Q: The target is an Actinomycetes pyridine nucleotide-disulphide oxidoreductase dimerisation domain-containing protein.

Target sequence: MNGGPQFTYISLDDGRIVTDQLIGTGARSTADRRAVPHTLFMTPPLSGVGLTEREACEQGHSVKIAAKPIAQIAAMPRARIVEETRGLMKFVIDAGTDQILGAALLSVDSQELINTVALAMRHGVTASELRDTIYTHPSSTEGFNEVLAAG

Starting minibinder: HHHHDRRLSRAERREAREEALLRRLSRLLDRFIEQMKEAMREGRRSGDRPGAMRRIRRMFDDFFDDVMDEVERAANQ

Backbone model:
Amino acid sequence: MNGGPQFTYISLDDGRIVTDQLIGTGARSTADRRAVPHTLFMTPPLSGVGLTEREACEQGHSVKIAAKPIAQIAAMPRARIVEETRGLMKFVIDAGTDQILGAALLSVDSQELINTVALAMRHGVTASELRDTIYTHPSSTEGFNEVLAAG
Amino acid sequence: HHHHDRRLSRAERREAREEALLRRLSRLLDRFIEQMKEAMREGRRSGDRPGAMRRIRRMFDDFFDDVMDEVERAANQ
Repeated sequence: MNGGPQFTYISLDDGRIVTDQLIGTGARSTADRRAVPHTLFMTPPLSGVGLTEREACEQGHSVKIAAKPIAQIAAMPRARIVEETRGLMKFVIDAGTDQILGAALLSVDSQELINTVALAMRHGVTASELRDTIYTHPSSTEGFNEVLAAG
Repeated sequence: HHHHDRRLSRAERREAREEALLRRLSRLLDRFIEQMKEAMREGRRSGDRPGAMRRIRRMFDDFFDDVMDEVERAANQ
């Protein structure tokens, strides 16, 4: 079987249209526009939200990176159960405010995990708060505890 | 780096190798994401979204091969 990826269209610029409408009523939509998640359905899937490291630096943020290969995350029992430990998680964080500026998750379950990150970003949840949240076990989400501790 | 030259412990050497691997993987990931975004922009300009998706799939396969090569190389250290 040729296991080509299932593909969801990536709408990295969709926030421009939404932002134009929301900015007409106020400025509260900037985080919403940057928090539109997307998934490239490869094996493992690659999901993302917000800014890359380069984009954050270009926008003048003081950037720190929290990242870890999936195989090195001890609290990823789902990955070991399904035998897919390839990949990595990466968070782009404003070093001064601890705000999550973006994330790239190359991982089993990333299409679900990215929604938690997107919701966190929309509500201004800091990297430390996401790190310190208690997640169910076993889950792929508990990997956030380890990845964000590295940052 | 210390002024005093001391040998790194086993734990410190492992930590340094893990950090180096992380930086290499992070750079590969960022490069792929940039390439994917450029391919998507080209697909929108040309109206050839299926072509853009085919290019992205090929670029992902190359990127993922590079990721696995780095992981394998680090495992052999």

A: All structures and binding outcomes here are computed, not measured.

Q: Is the binder mutant Asp30Glu, Met40Leu, Arg57Leu a gain, a loss or neutral?

A: A large predicted loss. The binder shifts, and on its second helix position 30 loses its salt bridge to target Lys90. Leu40 reaches target Pro69, while position 57, on the third helix, trades target Met42 for Lys90. No single edit can be blamed, and none is kept.

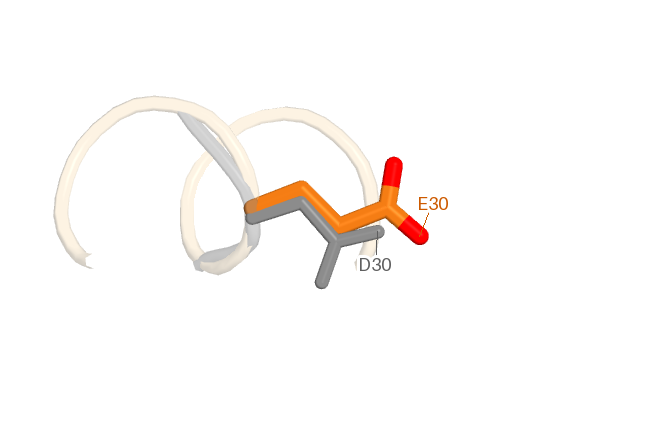
Asp30Glu with no target residue close enough to draw; close-ups show old side chains gray, new ones orange and target residues blue. Dashes in these pictures mark polar contacts in a single prediction; a bond that most other predictions lack is treated as absent in the text.

Q: Is binding preserved with Met53Phe and Val71Ile?

A: Preserved and improved, the predictions say. Neither third-helix position had a steady contact. Now Phe53 rests against target Phe7, and Ile71 grazes target Pro69 and Gly87. Added nonpolar contact plausibly helps, and this mutant becomes the parent sequence.

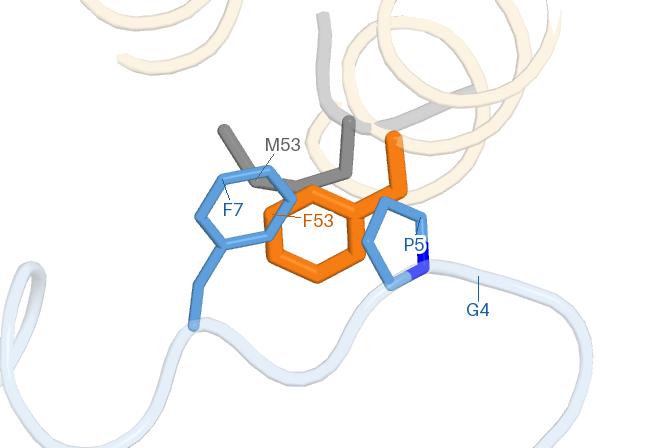
Met53Phe with target Gly4, Pro5 and Phe7.

Q: What would you expect from Glu18Asp, Ser26Glu and Asp30Glu?

A: Expect much weaker binding, with no reliable placement on the target. Binder Glu18 had no stable partner, but Ser26 and Asp30 both met target Lys90. Two glutamates near target Glu53 might crowd negative charge, though that is conjecture.

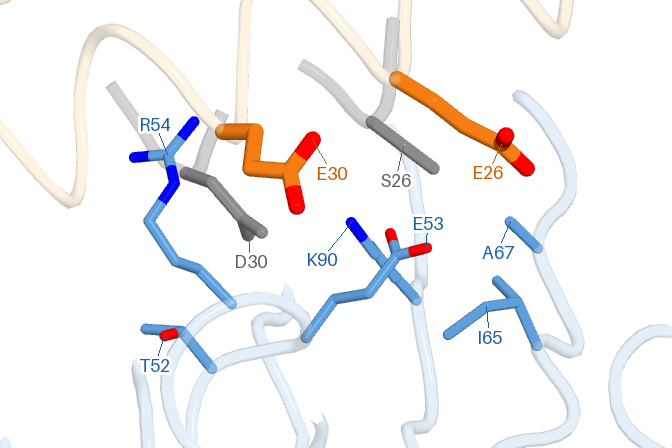
Asp30Glu and Ser26Glu with target Glu53, Arg54 and Lys90.

Q: Do Asp30Glu, Arg31Asp and Phe60Tyr improve binding?

A: Yes, as modelled. The longer Glu30 keeps the Lys90 salt bridge and adds hydrogen bonds to target Thr52 and the Arg54 backbone. Position 31, previously unengaged, now pairs its acid with target Arg54. Tyr60 retains the packing on target Met42 and Leu106 and hydrogen-bonds to the Pro44 backbone. Although binder Phe53 leaves target Phe7, all three edits join the parent sequence.

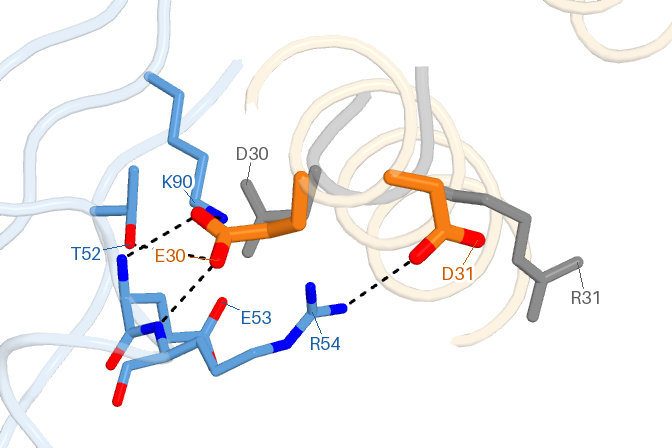
Asp30Glu and Arg31Asp with target Thr52, Glu53, Arg54 and Lys90.

Q: How would you label Leu22Phe, Leu29Glu, Arg57Lys?

A: A large computed loss, with no dependable bound arrangement. Binder Leu22 lay on target Ala67 and Pro69, Leu29 on target Leu46, Lys90 and Ala104, and Arg57 on target Met42. Burying a charge at 29 against those largely nonpolar strands is a likely cause.

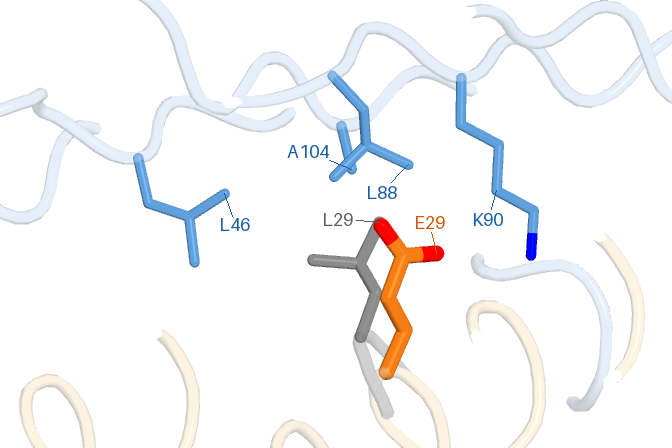
Leu29Glu overlaid on the parent pose, with target Leu46, Leu88, Lys90 and Ala104.

Q: Does binding survive Arg49Gln, Ile56Val and Phe64Asn?

A: It is predicted to fall sharply. Position 49 makes no lasting contact either way, and Val56 still meets target Leu40. Phe64 covered target Pro44, Arg86 and Leu106, whereas the small, polar Asn64 only brushes that area and the binder moves. Lost hydrophobic cover probably matters.

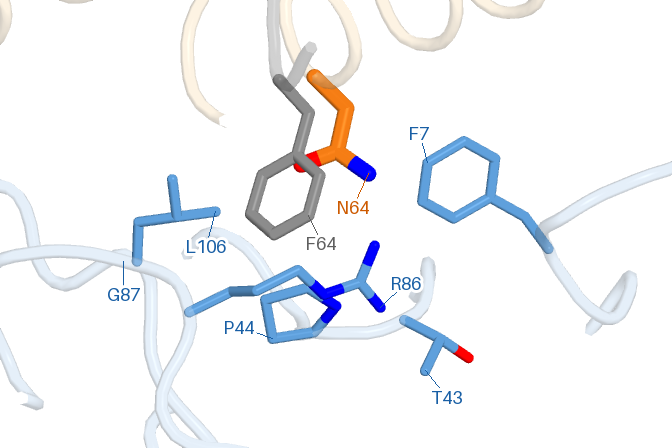
Phe64Asn with target Thr43, Pro44, Arg86 and Leu106.

Q: What should Ser26Tyr with Lys37Phe do?

A: Expect far weaker binding. Tyr26 adds target Ile65 to its Lys90 contact, but Phe37 swaps a salt bridge with target Glu55 for packing on His38. The binder shifts and its Glu30 loses the hydrogen bond to target Thr52. The new rings apparently cannot repay those polar contacts.

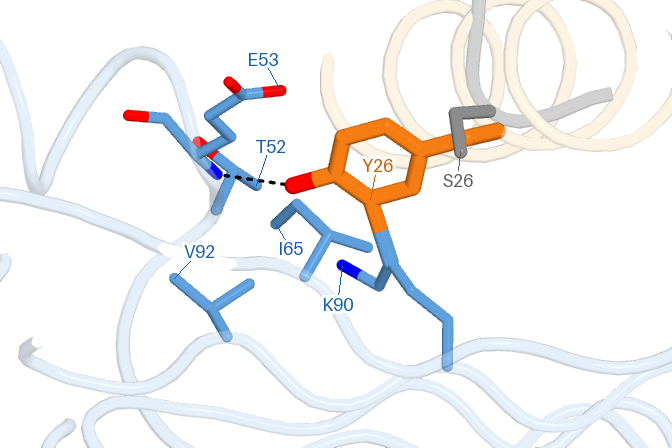
Ser26Tyr with target Ile65 and Lys90.

Q: Do Phe32Met, Phe53His and Ile56Arg help?

A: No, predicted binding is much worse. In a shifted pose, Met32 keeps target Leu46 and gains Met42 and Leu106, while His53 hydrogen-bonds to the target's Ser11 backbone. Both binder positions 32 and 56 give up target Leu40, suggesting that this leucine needs nonpolar partners.

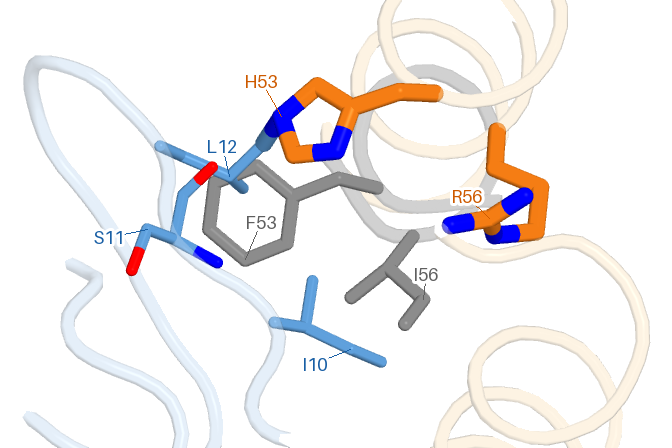
Phe53His and Ile56Arg, the old binder overlaid on the new pose, with target Ile10, Ser11 and Leu12.

Q: Gain, loss or neutral for Ser26Glu with Glu34Leu?

A: Neutral in the predictions. Glu26 turns simple packing on target Lys90 into a salt bridge, but sits near the like-charged Glu53. Leu34 lies on target Thr52, Arg54 and Glu55, where Glu34 only skimmed Arg54. The binder shifts and its Glu30 loses target Thr52, so the changes may cancel. The parent sequence stays.

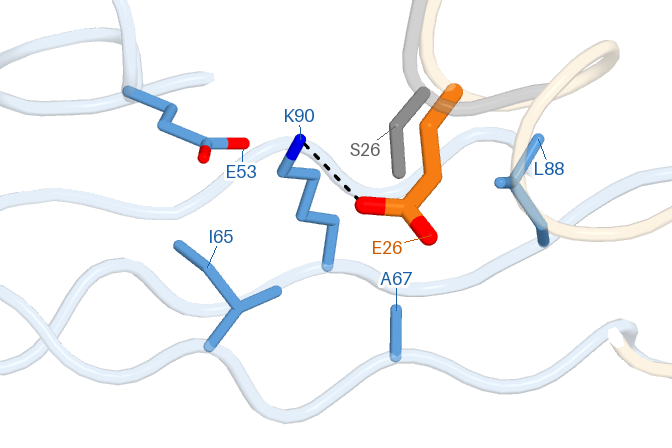
Ser26Glu with target Glu53, Ala67 and Lys90.

Q: Is binding maintained with Glu30Ala, Arg44Met and Met68Leu?

A: No, it is predicted to drop steeply, with no convincing pose. Binder Arg44 had no steady partner, and Met68 lay against target Arg86. Alanine cannot supply Glu30's salt bridge to target Lys90 or its side-chain hydrogen bonds, which is the likeliest explanation.

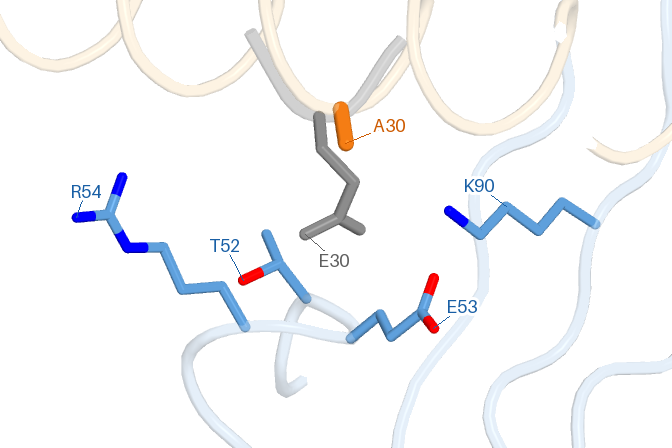
Glu30Ala with target Thr52, Glu53, Arg54 and Lys90.

Q: What do you expect of Glu30Lys, Lys37Met and Tyr60Asn?

A: Expect much weaker binding, again without a trustworthy pose. Lys30 puts positive charge where an acid met target Lys90, Met37 cannot salt-bridge target Glu55, and Asn60 lacks the ring that covered target Leu40, Met42 and Leu106. Any of these could contribute.

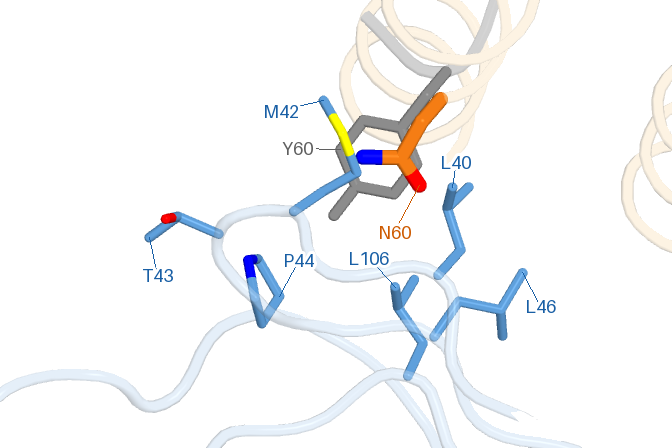
Tyr60Asn overlaid on the parent pose, with target Leu40, Met42, Pro44 and Leu106.

Q: Is binding improved by Asp31Glu, Ile56Arg and Ile71Val?

A: No, it is computed to be far worse. The binder moves, and the three positions lose, respectively, the salt bridge to target Arg54, the packing on Leu40 and the light touch on Pro69 and Gly87. Both Arg56 mutants fare badly, hinting that charge suits this spot poorly, though neither isolates it.

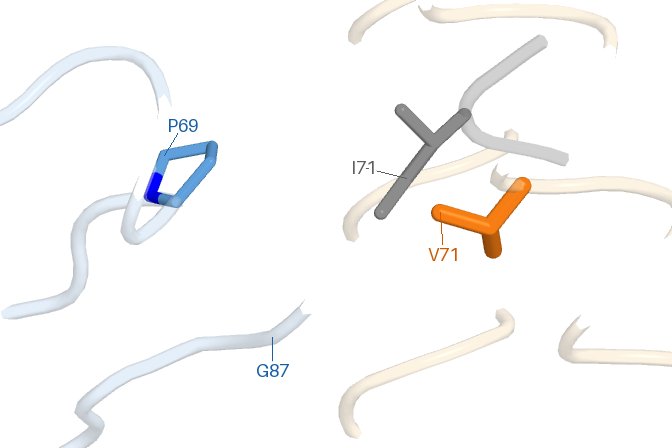
Ile71Val with target Pro69 and Gly87.

Q: Which label fits Glu18Asp, Leu25Met, Phe64Met?

A: A predicted gain. Position 18, previously free, now brushes target Gln72. Met25 keeps target Leu88 and adds Pro69. Met64 holds the same target Pro44, Arg86 and Leu106 as phenylalanine, so hydrophobic bulk seems enough without a ring. The pose adjusts, letting binder Tyr60 hydrogen-bond to the target's Thr43 backbone. All three edits enter the parent sequence.

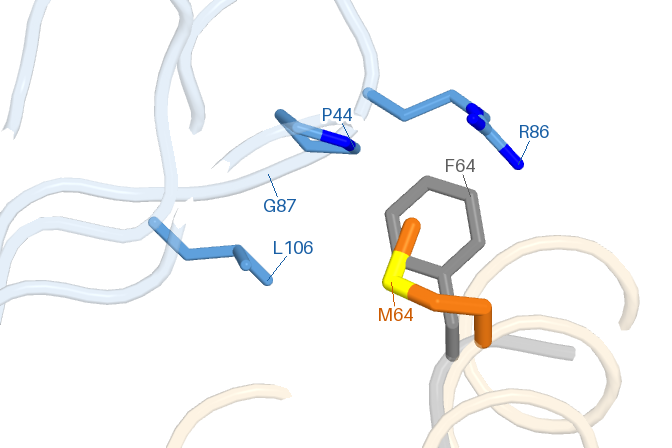
Phe64Met with target Pro44, Arg86 and Leu106.

Q: Is binding retained with Glu30Arg, Asp31Gln and Arg44Ser?

A: No, modelled binding is greatly reduced. The pose shifts, and the salt bridges from position 30 to target Lys90 and from 31 to target Arg54 disappear. Position 44 stays unengaged. Removing both acids facing these basic residues is the probable cause.

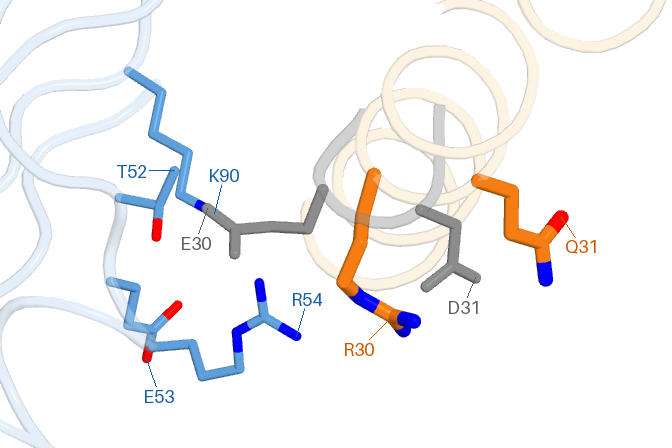
Glu30Arg and Asp31Gln with target Glu53, Arg54 and Lys90.

Q: What would Leu29His, Glu34Asp and Lys37Gln do?

A: Expect far weaker binding, with no credible docked pose. Binder Leu29 sat on target Leu46 and Leu88, which probably suit polar histidine poorly. Shortening Glu34 and neutralising Lys37 also put their salt bridges to target Arg54 and Glu55 at risk.

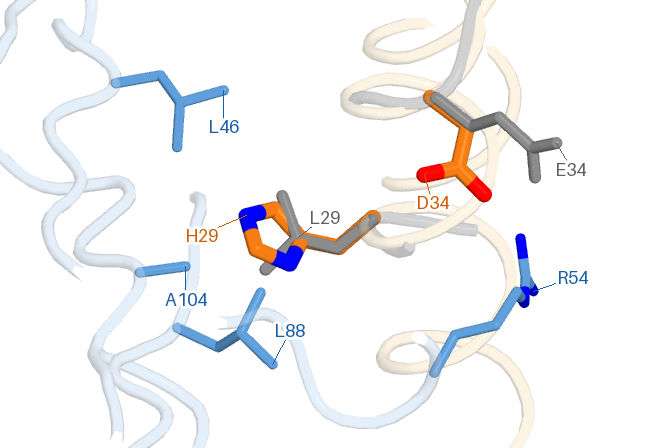
Leu29His and Glu34Asp overlaid on the parent pose, with target Leu46, Arg54 and Leu88.

Q: Do Ser26Asn, Asp31Gln and Arg57Asn strengthen binding?

A: No, the prediction is much worse. Asn26 keeps the hydrogen bond to target Lys90 and adds one to Glu53, while Asn57 keeps target Met42 and adds Leu12. But Gln31 loses the salt bridge to target Arg54 and the binder shifts, which may outweigh those additions.

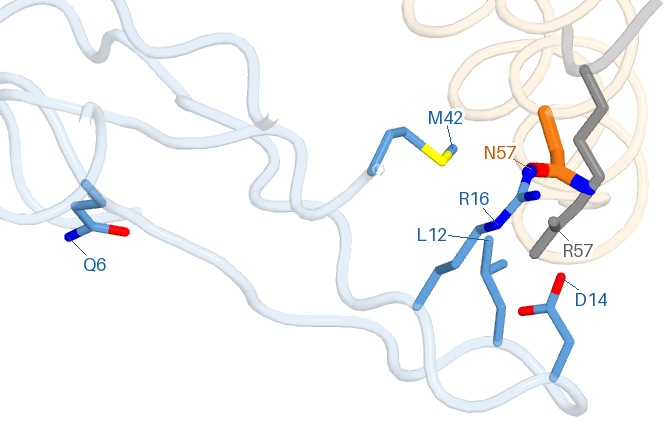
Arg57Asn with target Leu12 and Met42.

Q: Which design comes out best?

A: The one carrying Glu18Asp, Leu25Met, Asp30Glu, Arg31Asp, Met53Phe, Phe60Tyr, Phe64Met and Val71Ile. It is predicted to bind far better than the start, with a confidently modelled interface.

Final sequence: HHHHDRRLSRAERREARDEALLRRMSRLLEDFIEQMKEAMREGRRSGDRPGAFRRIRRMYDDFMDDVMDEIERAANQ

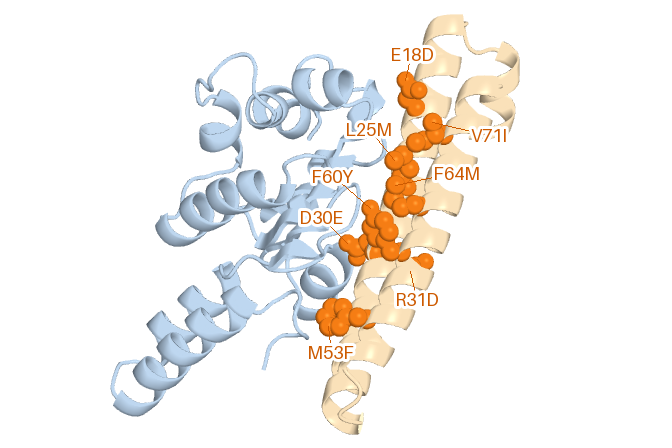
The final complex, target pale blue and binder pale orange, with side chains that differ from the start as orange spheres.

Q: What does this target want from a binder?

A: The predictions favor a hydrophobic face beside a set of matched charges, though edits came in groups, so individual roles are inferred. On the second helix, they favor nonpolar residues at 22, 25, 29, 32 and 36, covering target Ala67, Pro69, Leu88, Leu46 and Leu40. On the third, they favor Ile56 against target Leu40, Tyr60 for packing plus backbone hydrogen bonds at target Thr43 and Pro44, and sizeable hydrophobic residues at 63 and 64 over target Leu106.

Among polar contacts, they favor binder Glu30 facing target Lys90, Asp31 facing target Arg54 and Lys37 facing target Glu55, with some latitude at 26 and 34. They disfavor polar or charged replacements at 29 and 56, asparagine at 60 or 64, and neutralising or reversing the charges at 30, 31 and 37.